The target is DNA-3-methyladenine glycosylase II from Vibrio.

Target sequence: MPHQTSQQIHQALLMQCQSFPFLCSVLERNGPRTLERQPTSSFLPYLSRAVAGQQLSVNAAKTIWRRVESLSAEKGSLQQTFVDEHYQALRDCGLSNAKVKTILGINQALMEGALDSAFLASNDPQTIVKQLTGLWGIGPWTAEMALMFFFGMPDVWSAGDAALMRGLSSLAEKEGVDAEAILSAATPYRTYLALHIWEMLDAELLSE

Starting minibinder sequence: DEEDEEIEEFDEEEIRILRDIQDGLDFDDPDAYAEPYGEEARRLLHRGSRALFEGDDDDEEAERAFRRAFRAWRRRNR

Every complex described here is a computed model, and every binding outcome is a prediction drawn from those models rather than a measurement.

## Variant 1: F66R

F66, in the binder's third helix, rests against target S57. The predicted consequence of F66R for complex formation is a large loss.

The arginine only grazes S57, and binder Q22 loses a hydrogen bond to the target backbone. A flexible, charged side chain is probably a poor substitute for the ring's flat packing surface. The starting design remains the parent, the design on which further mutations are made.

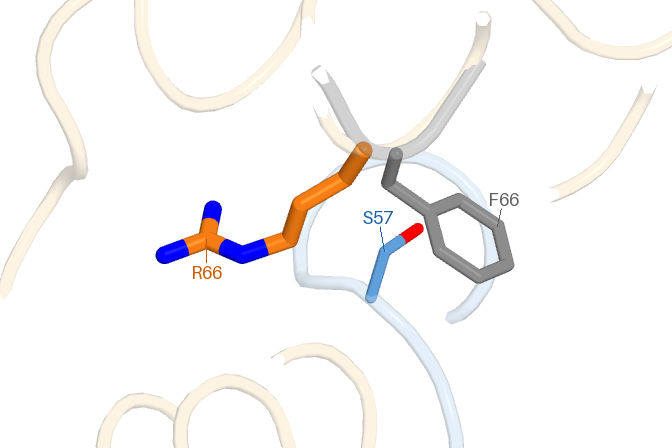
F66R beside target S57, with the old side chain in gray, the new one in orange and the target in blue. In every panel, a dashed line is a polar contact in that particular model; the description keeps to bonds found in a majority of the models.

## Variant 2: I15K and Y33S

In the binder's first helix, I15 sits against target T63 and I64, while the binder loop residue Y33 just brushes target Q55. If I15K and Y33S are applied, binding is predicted to drop sharply.

S33 forms a hydrogen bond with Q55, but K15 finds no lasting partner, and binder E9 and F10 lose their contacts too. Putting a charge in a hydrophobic contact may loosen this whole stretch, though Y33S could share the blame. Neither mutation is kept.

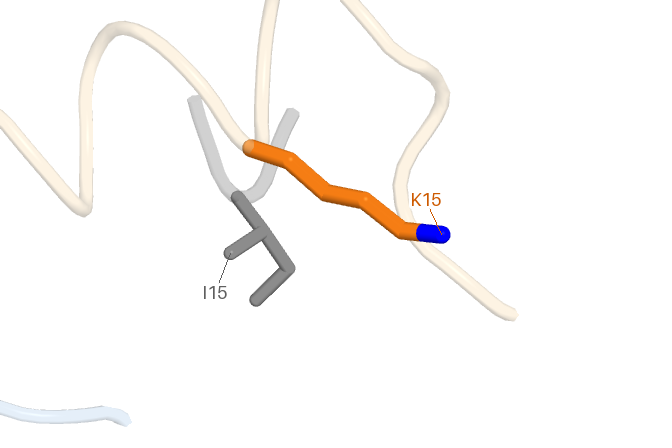
I15K, with the old binder laid onto the new pose and no target residue near enough to draw.

## Variant 3: A32L

A32 lies in a binder loop and has no consistent contact with the target. Following A32L, the modeled complex shows essentially unchanged binding.

Leucine does not engage the target either, so its extra hydrophobic surface presumably has nothing to cover. The parent keeps its alanine.

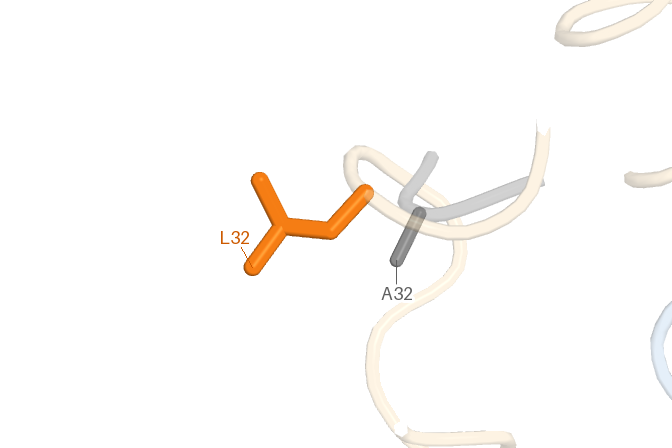
A32L, with no target residue close enough to appear.

## Variant 4: D31E and R47L

The binder loop residue D31 hydrogen-bonds to the backbone of target A162, and R47, in the binder's second helix, forms a salt bridge with target D202. For complex formation, D31E with R47L means a predicted loss.

E31 trades its backbone bond for a salt bridge with target R166. L47 touches target D202 and L206 but cannot pair with the aspartate's charge. Leucine may suit that acidic neighbor poorly, although the two mutations cannot be judged separately here. The parent stands.

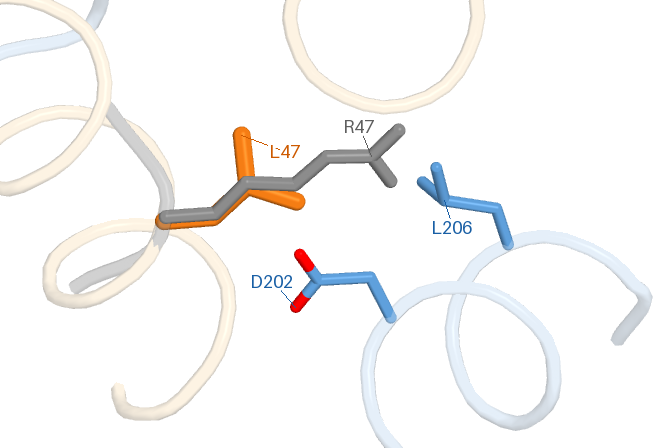
R47L alongside target D202 and L206.

## Variant 5: F53W

Binder F53, in the second helix, occupies a largely hydrophobic pocket lined by target Y46, A50, W141, T142, M145, A146 and F149. If F53W is applied, binding is expected to go up.

Tryptophan retains most of those contacts, giving up W141 while reaching target L47 and hydrogen-bonding to target Q54. Its larger ring system probably fills the pocket more completely. This variant becomes the parent.

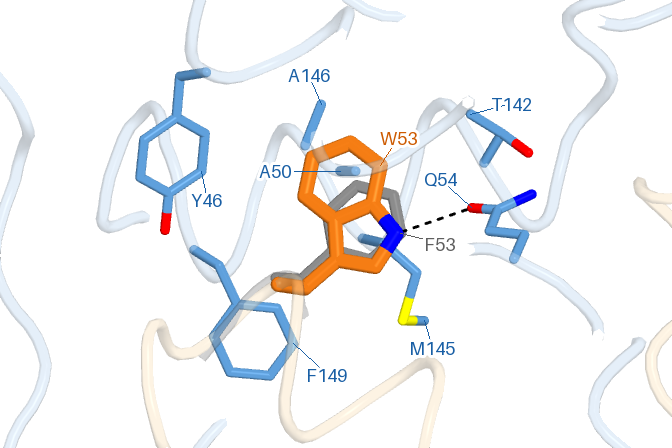
F53W among target Y46, A50, Q54, T142, M145, A146 and F149.

## Variant 6: F10Y, Q22N and L52I

Binder F10, in the loop before the first helix, lies against target N59 and A60. Within that helix, Q22 touches target L56 and hydrogen-bonds to K99, while second-helix L52 meets target G53, V58 and A61. Following F10Y, Q22N and L52I, the complex shows improved predicted binding.

Y10 preserves the ring's packing and adds a hydrogen bond to target S57. N22 holds on to K99 and bonds to the backbone of target Q55, and I52 additionally reaches target A50. These conservative changes plausibly refine the fit, but none can be credited alone. All three carry forward.

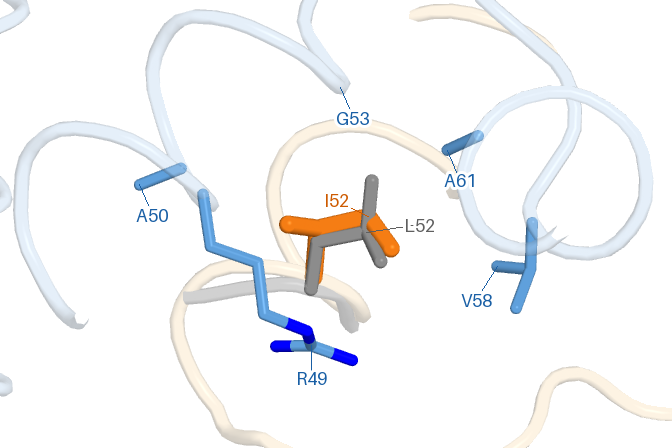
L52I with target R49, A50, G53, V58 and A61.

## Variant 7: I15Q and F27R

Binder I15 now contacts target T63, I64 and R67, and the binder loop residue F27 nestles among target V51, Q54, A98, K99, T102 and G137. The computed effect of I15Q and F27R on complex formation is a large loss.

Q15 disengages from the target. R27 makes backbone-mediated hydrogen bonds with Q54 and G137, but its packing shrinks to K99. Polar replacements likely sacrifice useful nonpolar surface at both sites, and both are discarded.

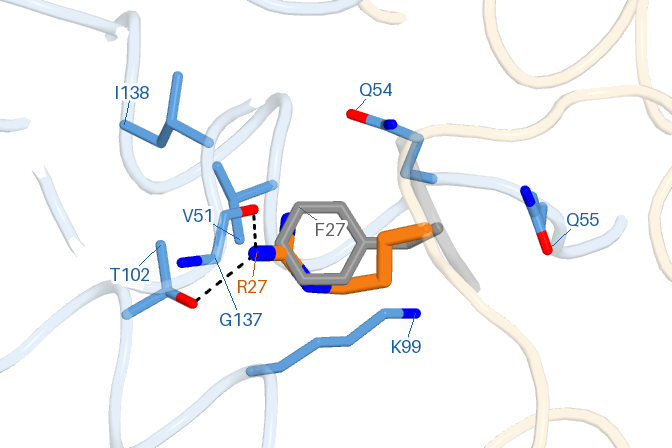
F27R amid target V51, Q54, Q55, K99, T102, G137 and I138.

## Variant 8: N22D, W53F and E54F

Binder N22 hydrogen-bonds to target Q55 and K99, W53 fills the hydrophobic pocket, and its neighbor E54 leans on target F149. With N22D, W53F and E54F applied, predicted binding stays about flat.

D22 loses the Q55 bond but forms a salt bridge with K99. F53 remains in the pocket without reaching target L47 or A146, and F54 still touches F149. Since tryptophan previously outperformed phenylalanine, the other mutations may be offsetting its removal. The parent is unchanged.

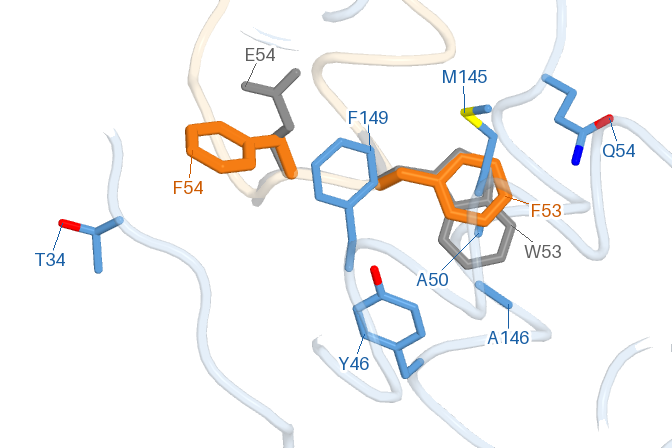
W53F and E54F with target T34, Y46, A50, Q54, M145, A146 and F149.

## Variant 9: N22D, S49V and W53F

The same mutations at binder positions 22 and 53 now accompany S49V. In the parent's second helix, S49 touches target Q54 and hydrogen-bonds to the backbone of Q55. Following these three mutations, the modeled complex shows severely impaired binding.

V49 contacts target Q54 and W141 but has no hydroxyl to make the backbone bond, and F53 loses its hold on target Y46. The contrast with variant 8 points toward S49V, although the absence of E54F could also matter. Nothing carries forward.

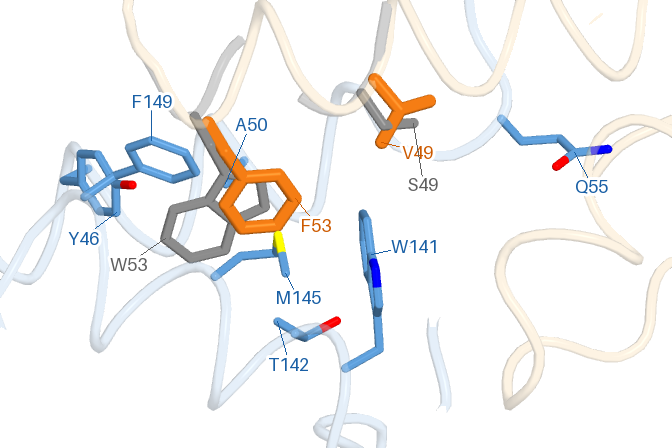
W53F and S49V near target Y46, A50, Q55, W141, T142, M145 and F149.

## Variant 10: D31E and G48M

Binder D31 bonds to the backbone of target A162 but sits near the like charge of target D161. G48, in the binder's second helix, scarcely reaches target L56 and V58. The predicted consequence of D31E and G48M is a gain in complex formation.

E31 escapes the like-charge contact and pairs with target R166, while M48 settles against target S57 and V58. Methionine plausibly fills space that glycine leaves empty, though neither mutation is tested alone. Binder R47 loses its salt bridge to target D202 here too, so that bridge may not explain variant 4. Both mutations join the parent.

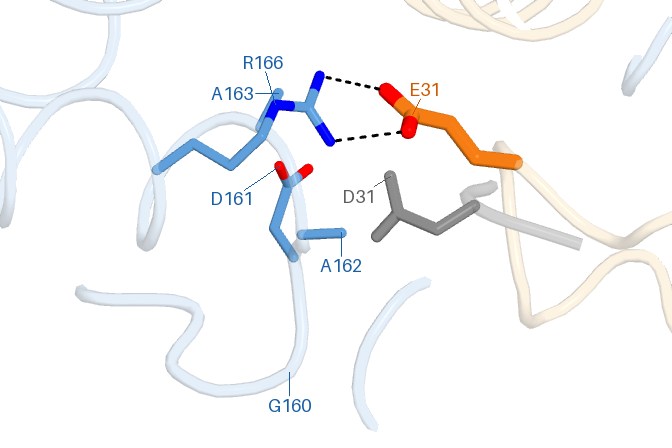
D31E beside target G160, D161, A162, A163 and R166.

## Variant 11: E54L, E61V and E63Y

Binder E54 touches target F149. In the binder's third helix, E61 touches target L206, and E63 hydrogen-bonds to target S57 and the backbone of V58 and N59. If E54L, E61V and E63Y are applied, binding is expected to fall steeply.

L54 keeps its contact, V61 loses touch with the target, and Y63 merely rests on S57. Losing the hydrogen bonds at position 63 is a likely cause, though the other mutations may contribute. All three glutamates stay.

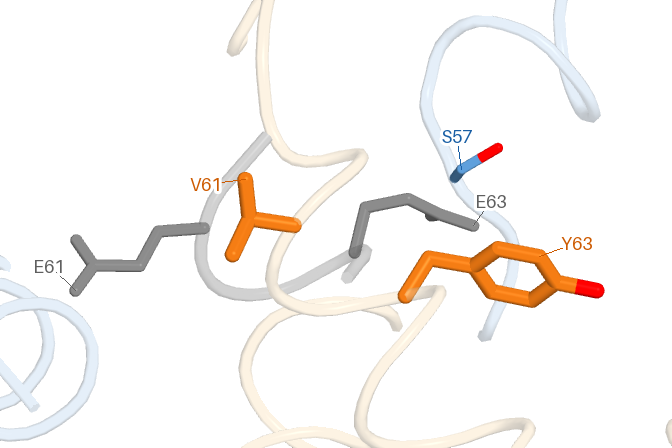
E63Y and E61V with target S57, the old binder laid onto the new pose.

## Variant 12: E12W and W53L

E12, in the binder's first helix, forms a salt bridge with target R67, and binder W53 sits in the hydrophobic pocket. Following E12W and W53L, the complex shows much weaker predicted binding.

W12 lies against R67 without balancing its charge. The L53 side chain reaches only target A50, W141 and M145. An underfilled pocket and a missing charge pair probably both count against this variant, which is set aside.

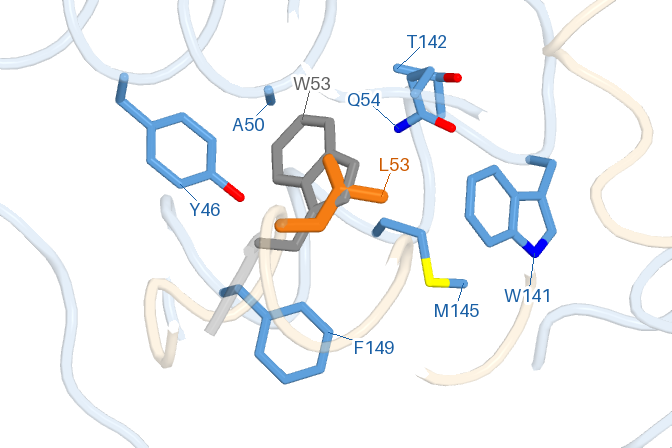
W53L surrounded by target Y46, A50, Q54, W141, T142, M145 and F149.

## Variant 13: Y10F, D23E and W53F

Binder Y10 engages target S57, N59 and A60, and W53 occupies its pocket. First-helix D23 pairs with target R91 and bonds to the backbone of N97. For complex formation, Y10F, D23E and W53F bring a large predicted loss.

E23 retains those interactions and adds another bond to N97. However, F10 touches only A60, and F53 again falls short of target L47 and A146. The two trimmed aromatics seem the likelier cause, but a cost from D23E cannot be excluded. The parent is retained.

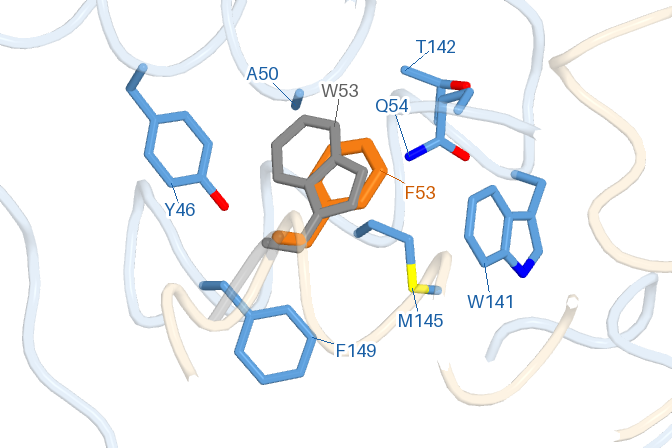
W53F with target Y46, A50, Q54, W141, T142, M145 and F149.

## Variant 14: Y10W, H46P and S49Y

Binder Y10, H46 and S49 hydrogen-bond to target S57, D161 and the Q55 backbone, respectively. With Y10W, H46P and S49Y applied, modeled binding goes down.

Those bonds all disappear, although Y49 finds new ones with target D161 and W198. The new contacts apparently do not repay the losses, and proline may also strain the binder's second helix. None of the mutations is kept.

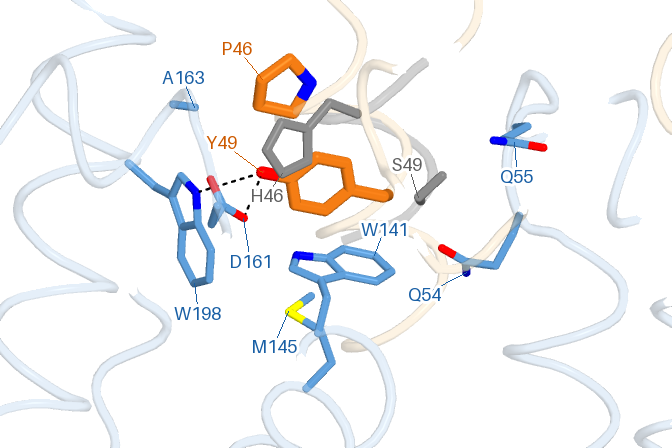
S49Y and H46P with target Q54, Q55, W141, M145, D161, A163 and W198.

## Variant 15: E63L

Binder E63, which hydrogen-bonds to target S57, V58 and N59, now changes alone. Following E63L, the complex shows greatly impaired predicted binding.

Leucine only skims V58 and N59. These residues begin a target helix, where exposed backbone NH groups typically welcome a carboxylate. That would explain why neither leucine nor the earlier tyrosine reproduces glutamate's bonds. E63 stays.

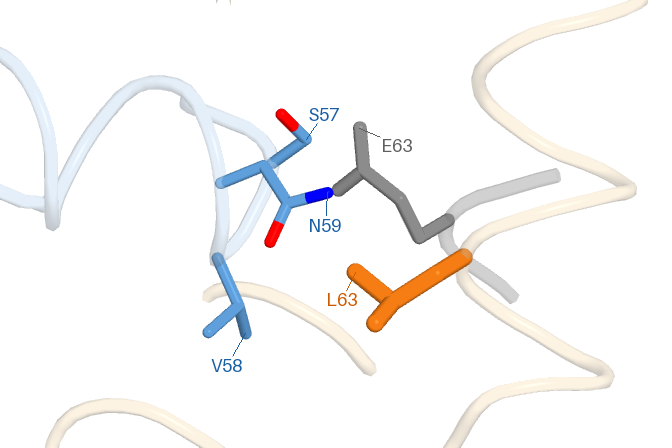
E63L next to target S57, V58 and N59.

## What the predictions favor

The best design overall is variant 10, which carries F10Y, Q22N, D31E, G48M, L52I and F53W and is predicted to bind far better than the starting design.

Final sequence: DEEDEEIEEYDEEEIRILRDINDGLDFDDPEAYAEPYGEEARRLLHRMSRAIWEGDDDDEEAERAFRRAFRAWRRRNR

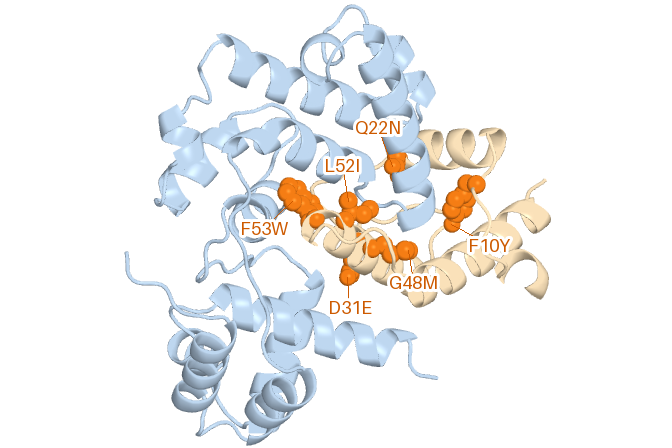
The whole final complex, with the target in pale blue, the binder in pale orange and side chains that differ from the start as orange spheres.

The predictions favor a binder with well-fitted hydrophobic anchors: tryptophan at position 53 for the pocket around target Y46, M145 and F149, and phenylalanine at 66 against target S57. Variants with several mutations suggest the same role for binder I15 and F27.

They also favor close polar complementarity along target Q54 to N59. Glutamate at binder position 63 has the clearest support, while a small hydroxyl side chain at 49 and tyrosine at 10 appear useful. Binder N22, E31, M48 and I52 belong to favorable combinations, but their individual contributions are unresolved.

The changes to avoid, by these predictions, are making the hydrophobic anchors polar or charged, shrinking the pocket residue at 53, and replacing the hydrogen-bonding side chains at 49 and 63 with greasy or bulky ones.